The target was the bacillithiol system redox-active protein YtxJ from Flavobacteriales.

Target sequence: MIWNDFKEEAQLNELIDRSSDEFICIFKHSARCNISTMVKSRLESSSDEKIQSQPIFLINVLKNRAISDQVASTFNLVHESPQLLVVKNRELIHHSAHTGITVEGLKQALTNNS

Starting nanobody (VHH) binder, numbered sequentially along the chain: QVQLQESGGGLVQAGGSLRLSCAASGNTISGMDTGWYRQAPGKEREFVAGIFSGIPYYADSVKGRFTISRDNAKNTVYLQMNSLKPEDTAVYYCAASEYYSEESYWGQGTQVTVSS

A model of the two together, with the target as the first chain:
């Protein structure tokens, strides 16, 4: 699993710009939240090669709440933790939260990109 | 407001069984998300098993070997661990949270050691 830190506000615009060329995955995580830890473990344990090779930009919501709020306002979402976002061509193409974050949901977003 | 106390850890040979208990006090856990997590030395804490919105979930590494259950009358969560392996060696933590809370209550942990 490829986790990248999302810890500076300037990163959001850079990631949105990169989404023209690749899928950008953003994951909101709280280490103090048991559901967030379960979902992170679920993604890490997947045997799917596309999932394991996909970089995911992790927001530590305990330390970087302002960045989480910036993401929420940019895509007109309610902040949730855990929360998964997939961005392509500058548009939010998938979002899910809590136990609704699944390997299959992420895989479909990266494959079908509806 | 919720205090969690784990018990039932110890030393066991590979192939053996242990039952962990997590007794809650200060509030009822029947309306909460509850689970078991573990941390081996030098590793991040990982999910083992949980009951979230009444639905049981298991990590792939323990599926078929571990069973989570809850006794609401005793305000206690259990983890039945069968067919234990050395790689199950870790400190096991109980956690509980109100639905959709960003923070959880955590126990102090109980050591499980599986010898070959």
């Amino acid at each position: 699993m490829i986790w990248n830190d999302f810890k500076e506000e300037a990163q959001l615009n850079e990631l949105i710009d990169r989404s023209s060329d690749e899928f950008i995955c953003i994951f909101k995580h709280s280490a103090r939240c048991n559901i967030s830890t379960m979902v992170k473990s679920r993604l890490e344990s997947s045997s799917d090669e596309k999932i394991q090779s996909q970089p995911i930009f992790l927001i530590n919501v305990l330390k970087n709440r302002a960045i989480s709020d910036q993401v929420a306002s940019t895509f007109n979402l309610v902040h949730e933790s855990p929360q998964l976002l997939v961005v392509k061509n500058r548009e939010l193409i998938h979002h899910s939260a809590h136990t609704g974050i699944t390997v299959e949901g992420l895989k479909q977003a990266l494959t079908n990109n509806s | 407001q919720v205090q969690l106390q784990e018990s039932g850890g110890g030393l066991v040979q590979a192939g053996g069984s242990l039952r962990l208990s997590c007794a809650a006090s200060g509030n009822t856990i029947s309306g909460m998300d509850t689970g078991w997590y573990r941390q081996a030395p030098g590793k991040e804490r990982e999910f083992v098993a949980g009951i979230f919105s009444g639905i049981p979930y298991y990590a792939d590494s323990v599926k078929g070997r571990f069973t989570i259950s809850r006794d609401n009358a005793k305000n206690t969560v259990y983890l039945q661990m069968n067919s234990l392996k050395p790689e199950d060696t870790a400190v096991y933590y109980c956690a509980a949270s109100e639905y959709y809370s960003e923070e959880s209550y955590w126990g102090q942990g109980t050591q499980v050691t599986v010898s070959s």

All structures and binding verdicts here came from computation, not from experiment.

## Variant 1: CDR2 and CDR3

The binder received four substitutions: Phe52 to Gln in CDR2, and Ser97 to Ile, Tyr100 to Ser and Glu102 to His in CDR3. Phe52 had rested against target Ile35, Met38 and Thr99, Ser97 had hydrogen-bonded to target Asn34, and Tyr100 had lain against target His98. Glu102 had engaged target Ser30, His79 and Ser81 and formed a salt bridge with Arg65.

The variant ranked far lower than the starting design. No reliable complex was modelled, and the loss could not be assigned to any one substitution.

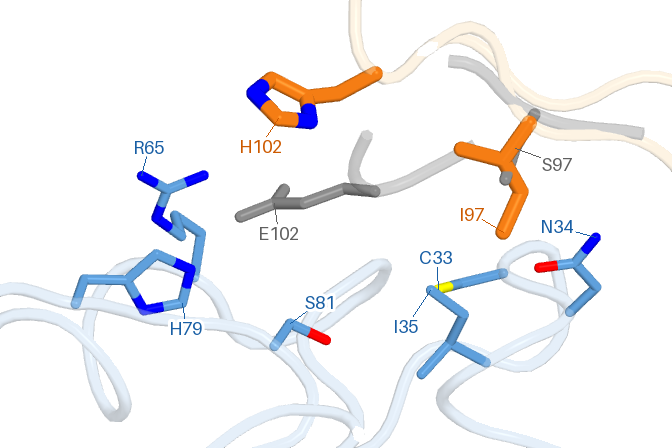
Glu102 to His and Ser97 to Ile are overlaid on the earlier pose near target Asn34, Arg65 and His79, with old side chains gray, new ones orange and target residues blue. Dashes in these pictures mark polar contacts in a single prediction; a bond that most other predictions lack is treated as absent in the text.

## Variant 2: all three CDRs

Binder Asp33 to Ser, Tyr57 to Thr, Glu102 to Trp and Glu103 to Gln were combined. Asp33 and Tyr57 had contacted target Ile35 and Thr99, respectively, while the glutamates had paired with target Arg65 and Arg32.

The set was predicted to be severely damaging, and the binder's placement became uncertain. Depriving both arginines of their acidic partners was a plausible cause, though not an isolated one.

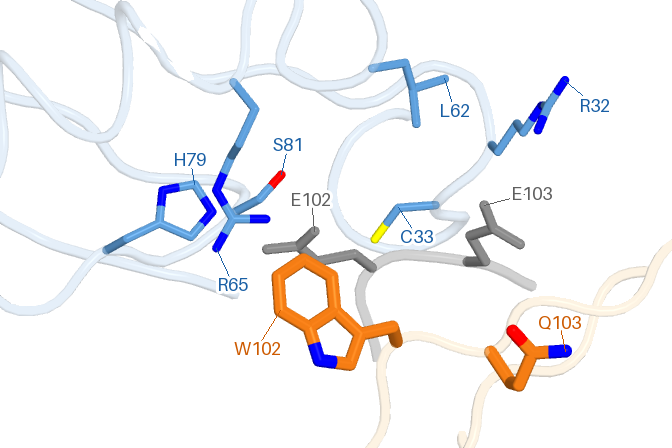
Glu102 to Trp and Glu103 to Gln are overlaid on the earlier pose beside target Arg32, Leu62, Arg65 and His79.

## Variant 3: position 56

Pro56 to Ile altered a CDR2 residue that had no lasting contact with the target.

This variant was superior by the score and became the parent sequence, the basis for further substitutions. Isoleucine made no persistent contact either, so the contacts did not explain the gain. Removing proline's backbone constraint may have helped the loop settle.

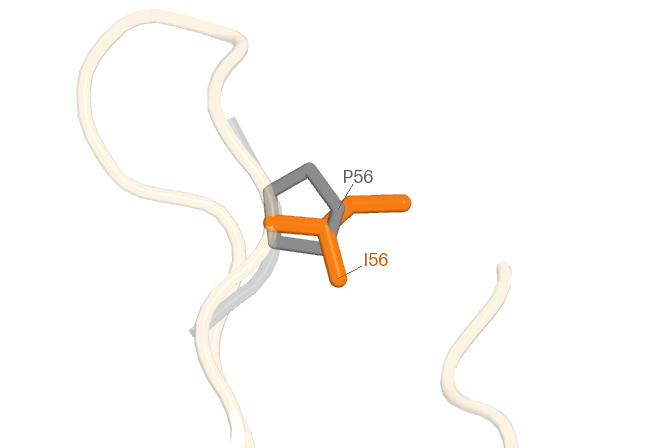
Pro56 to Ile is shown with no target residue near enough to draw.

## Variant 4: position 52

Binder Phe52 to Gly removed the aromatic ring that had lain across target Ile35, Met38 and Thr99.

It ranked far below the parent sequence and gave no dependable binding geometry. The ring probably supplied important burial of this largely nonpolar patch, which glycine had no side chain to cover.

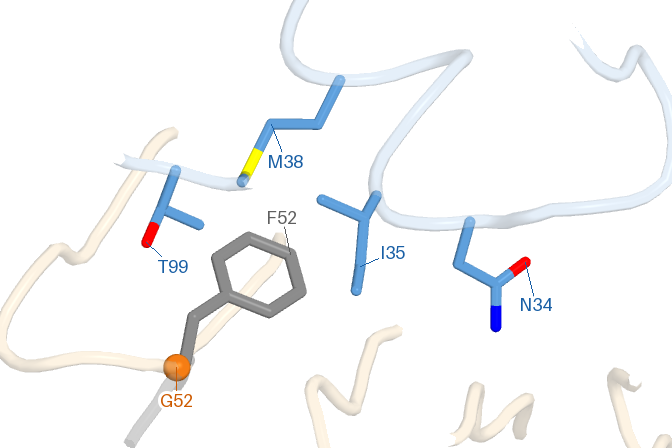
Phe52 to Gly is shown with target Asn34, Ile35, Met38 and Thr99.

## Variant 5: position 28

Thr28 to Ser took a methyl group from a CDR1 residue that had not steadily engaged the target.

The substitution was predicted to be tolerated, with essentially no change in rank, and was not retained. Serine likewise stayed out of the interface, suggesting that the methyl mattered little.

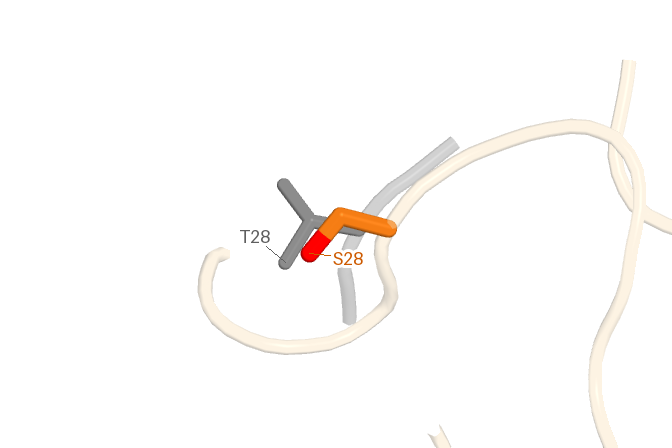
Thr28 to Ser is shown without any target residue in range.

## Variant 6: position 97

In CDR3, Ser97 to Gly deleted a side chain that had hydrogen-bonded to target Asn34.

The change was predicted to be advantageous and joined Ile56 in the parent sequence. Glycine only grazed Asn34, but the backbone of binder Asp33 gained a hydrogen bond to that residue, and binder Tyr99 replaced Tyr100 against target His98. The vacated space may have let the loops fit more closely around Asn34, exchanging one hydrogen bond for another.

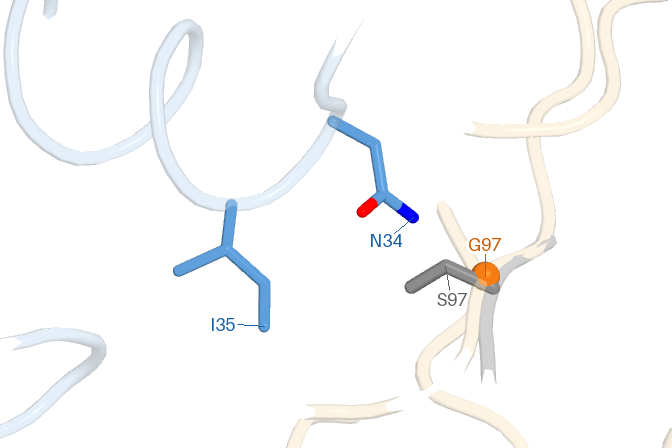
Ser97 to Gly is shown beside target Asn34 and Ile35.

## Variant 7: position 99

Tyr99 to Arg exchanged the CDR3 ring now resting on target His98 for a flexible, positively charged side chain.

The variant ranked about level with the parent sequence and was not adopted. Arginine found no steady partner, while binder Tyr100 returned to His98, perhaps compensating for its neighbour.

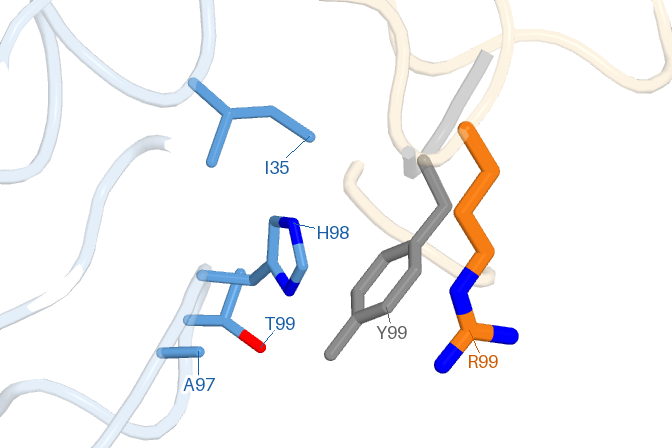
Tyr99 to Arg is shown with target Ile35, Ala97, His98 and Thr99.

## Variant 8: CDR1 and CDR3

This variant carried binder Gly31 to Asn, Gly97 to Ser, Tyr100 to Asp and Glu102 to Asp. Gly31 had lacked a steady contact, while Gly97 and Tyr100 had brushed target Asn34 and His98, respectively. Glu102 had bonded to target Ser30, Arg65 and His79 and lain against Val61 and Ser81.

By the score, it was greatly inferior. Asp102 lost the salt bridge and hydrogen bonds, and binder Asp33 and Tyr99 also lost their contacts. Aspartate kept the charge but, being one methylene shorter, probably lacked the reach. The other substitutions could also have contributed.

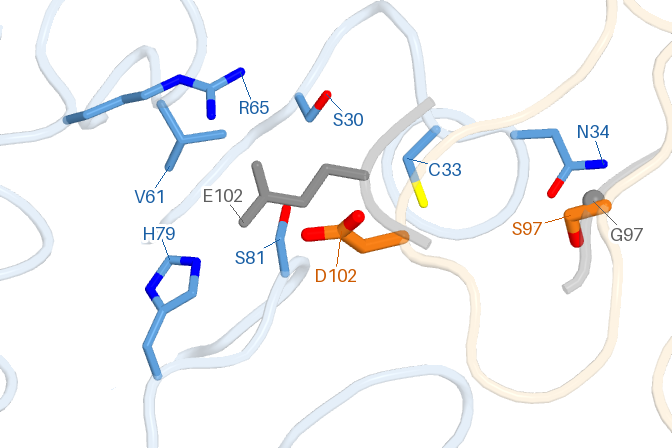
Glu102 to Asp and Gly97 to Ser are shown among target Ser30, Asn34, Arg65 and His79.

## Variant 9: position 57

Tyr57 to Val placed a small, branched side chain in CDR2, where tyrosine had only skimmed target Arg42 and Thr99.

The substitution was predicted to be highly damaging. Valine nevertheless packed against target Met38 and Thr99, so the contacts did not account for the result. Tyrosine may have supported the shape of the binder's own loop.

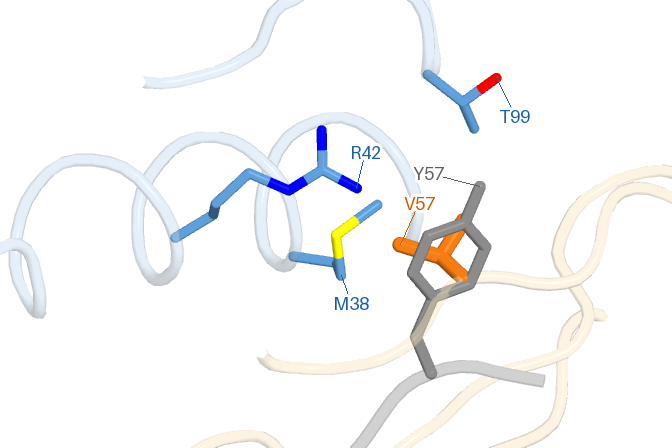
Tyr57 to Val is shown with target Met38, Arg42 and Thr99.

## Variant 10: positions 35, 52, 97 and 104

Binder Gly35 to Leu, Phe52 to Pro, Gly97 to Asp and Ser104 to Gly were made together. Gly35 had no regular partner, Phe52 had covered the target's Met38 patch, and Gly97 had bordered target Asn34. Ser104 had hydrogen-bonded to Asn34 and, backbone to backbone, to target Arg32.

The variant ranked far lower and could not be placed with confidence. Loss of the ring and crowding near Asn34 were both plausible causes.

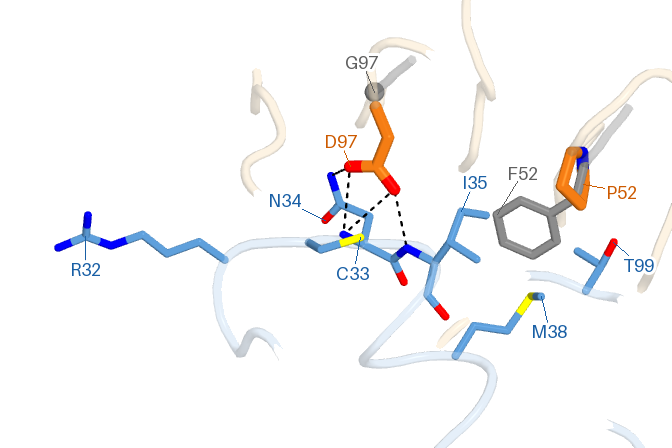
Phe52 to Pro and Gly97 to Asp are shown near target Asn34, Ile35, Met38 and Thr99.

## Variant 11: positions 34, 57, 101 and 104

The binder substitutions were Thr34 to Ile, Tyr57 to Ile, Ser101 to Gly and Ser104 to His. Thr34 had lightly touched target Asn34, as had Tyr57 target Arg42 and Thr99, and Ser101 target Cys33. Ser104 had bonded to target Arg32 and Asn34.

The result was far inferior by the score, with no trustworthy model of the complex. Histidine may have been too large for the serine's site, and Ile57 resembled the unfavorable valine, but these effects could not be separated.

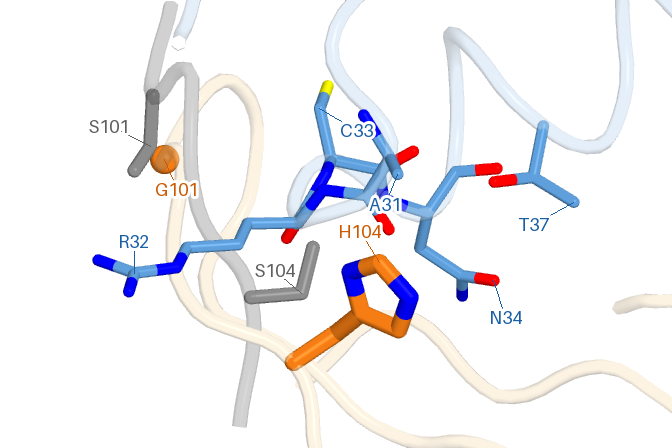
Ser104 to His and Ser101 to Gly are shown beside target Arg32, Cys33, Asn34 and Thr37.

## Variant 12: position 52

Binder Phe52 to Glu put a carboxylate where the ring had met target Ile35, Met38 and Thr99.

This was predicted to be strongly damaging, and no well-defined complex emerged. As with glycine, nonpolar coverage was probably lost, and burying an unpaired charge would have added a desolvation cost.

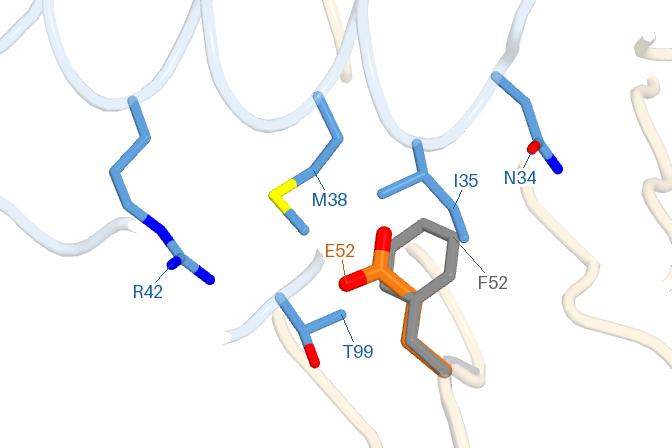
Phe52 to Glu is overlaid on the earlier pose near target Ile35, Met38, Arg42 and Thr99.

## Variant 13: positions 33, 52, 97 and 104

Binder Asp33 to Leu accompanied Phe52 to Ser, Gly97 to Arg and Ser104 to Gly. Asp33 and Phe52 had both contacted target Ile35, and Asp33, Gly97 and Ser104 had all adjoined target Asn34.

The combination ranked far below the parent sequence, leaving its binding mode unresolved. It made position 52 small and polar while adding bulk near Asn34, either of which might have disrupted the fit.

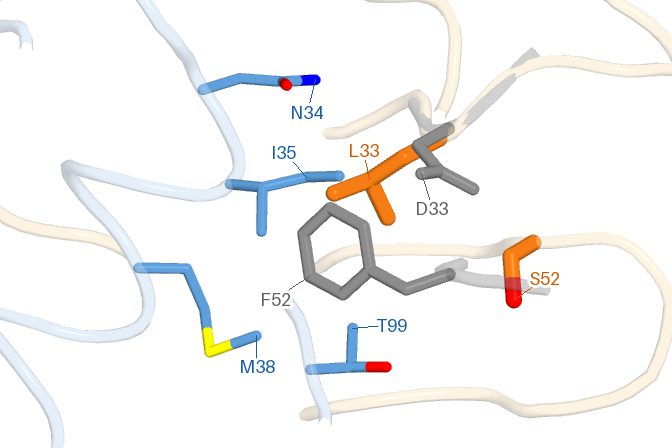
Phe52 to Ser and Asp33 to Leu are overlaid on the earlier pose with target Asn34, Ile35, Met38 and Thr99.

## Variant 14: position 96

Ala96 to Ser added a hydroxyl to a CDR3 residue in marginal contact with target Asn34.

The variant was comparable by the score, and the parent sequence stood. The contact remained slight, so the hydroxyl apparently offered the target nothing new.

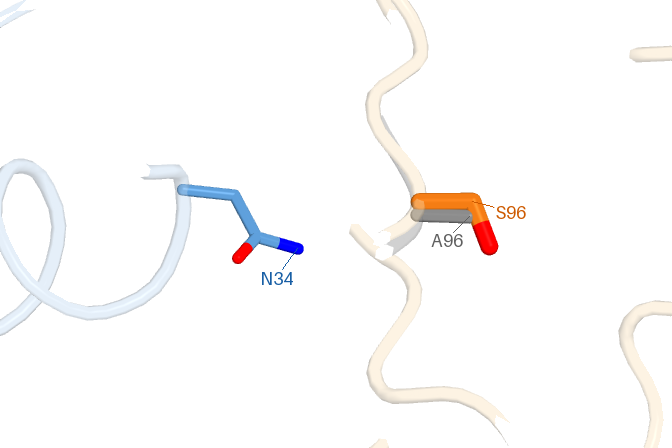
Ala96 to Ser is shown next to target Asn34.

## Variant 15: CDR2 and CDR3

Binder Ser53 to Gly and Ile55 to Thr were joined by Tyr99 to Arg and Tyr100 to Gly. Neither CDR2 residue had consistently reached the target. Tyr99 had rested on target His98, which Tyr100 had only brushed.

The variant ranked higher, and all four substitutions entered the parent sequence. Arg99 made only glancing contact with target Ile35 and His98, and Gly100 with His98, which did not explain the gain. No single substitution could be credited, but aromatic packing against His98 appeared dispensable.

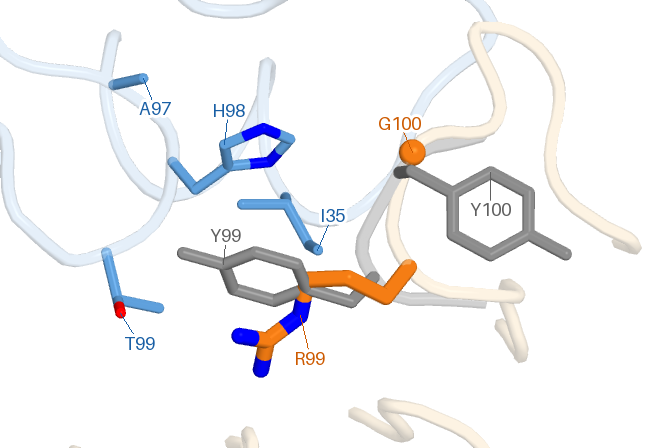
Tyr99 to Arg and Tyr100 to Gly are shown with target Ile35, Ala97, His98 and Thr99.

## Variant 16: positions 34, 52, 100 and 103

Binder Thr34 to Val, Phe52 to Met, Gly100 to Val and Glu103 to Gln came together. Thr34 and Gly100 had grazed target Asn34 and His98, respectively, and Phe52 had covered target Met38 and Thr99. Glu103 had lain against target Leu62 and Arg32, forming a salt bridge with the latter.

This variant was inferior by the score. Met52 kept the contact with Met38 but not Thr99, while Gln103 still touched Arg32 but lost the salt bridge and Leu62. Each seemed only a partial replacement, although the valines could have shared responsibility.

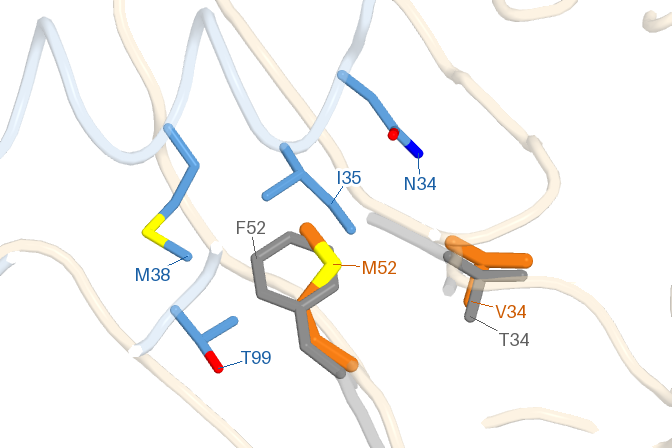
Phe52 to Met and Thr34 to Val are shown near target Asn34, Ile35, Met38 and Thr99.

## Variant 17: position 103

Glu103 to Trp introduced a large, neutral ring where the CDR3 glutamate had paired with target Arg32 and contacted Leu62.

The substitution was predicted to be severely damaging, and the binder had no reliable orientation. Loss of the ion pair probably contributed. Because the preceding variant had still docked with a neutral glutamine here, tryptophan's bulk likely mattered too.

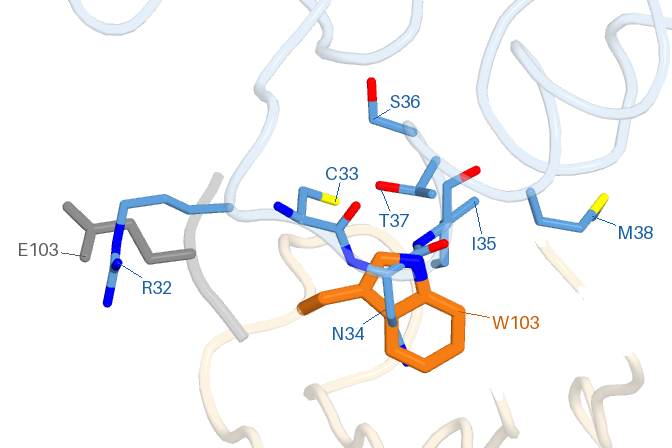
Glu103 to Trp is overlaid on the earlier pose with target Arg32, Cys33, Asn34 and Ile35.

## Variant 18: position 97

Binder Gly97 to Arg added a long, charged side chain where glycine had just reached target Asn34.

It ranked far lower than the parent sequence. Arginine packed against target Ile35, and binder Ser104 gained a hydrogen bond to the backbone of target Arg32, but binder Glu102 lost its contacts with target Ser30, Val61 and Ser81. The added bulk probably shifted CDR3, sacrificing more than the new contacts supplied.

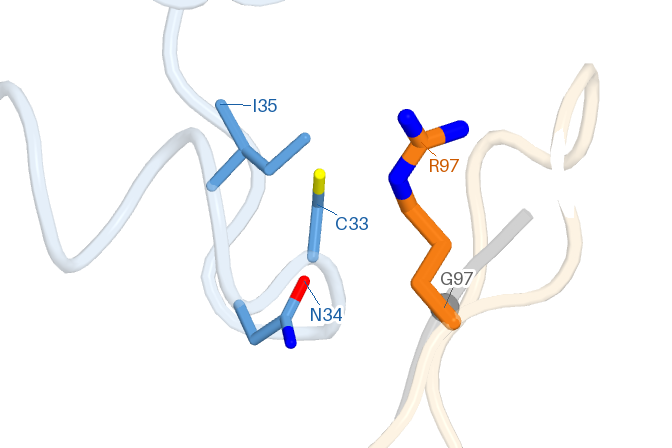
Gly97 to Arg is shown beside target Cys33, Asn34 and Ile35.

## The resulting design

Variant 15 was the best overall and ranked far higher than the starting design, with a confidently predicted interface. It carried Ser53 to Gly, Ile55 to Thr, Pro56 to Ile, Ser97 to Gly, Tyr99 to Arg and Tyr100 to Gly.

Final sequence: QVQLQESGGGLVQAGGSLRLSCAASGNTISGMDTGWYRQAPGKEREFVAGIFGGTIYYADSVKGRFTISRDNAKNTVYLQMNSLKPEDTAVYYCAAGERGSEESYWGQGTQVTVSS

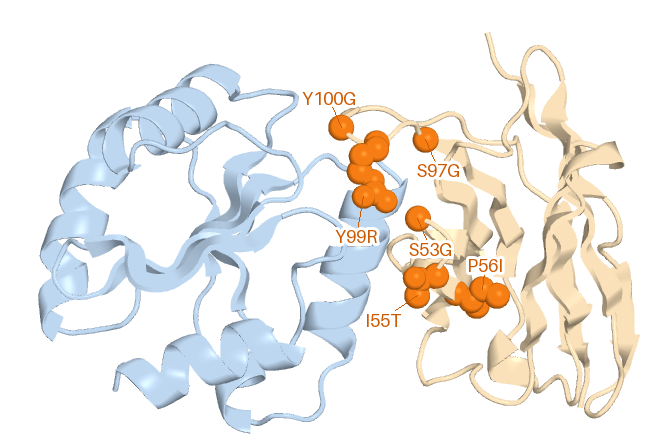
The whole final complex is shown with the target pale blue, the binder pale orange and the side chains that differ from the start as orange spheres.

## What the predictions favored

The predictions favored keeping an acidic CDR3 pair, with Glu102 reaching target Arg65 and His79 and Glu103 pairing with target Arg32. They also favored a large nonpolar side chain at binder position 52, where phenylalanine covered target Met38 and Thr99.

Target Asn34 was best accommodated by glycine at binder position 97, amid hydrogen bonds from binder Ser104 and the Asp33 backbone and packing from Ala95. The binder framework also took part, although it was never varied: Tyr37 and Trp106 flanked target Asn34, Phe47 met target Met38, and Glu44 paired with target Lys40.

Single substitutions argued against glycine or glutamate at binder position 52, valine at 57, arginine at 97 and tryptophan at 103. Combined substitutions suggested, less firmly, that shortening Glu102 or replacing Ser104 should also be avoided. The predicted gains came from preserving the main contacts while making room near target Asn34 and changing loop residues at or beyond the edge of the interface.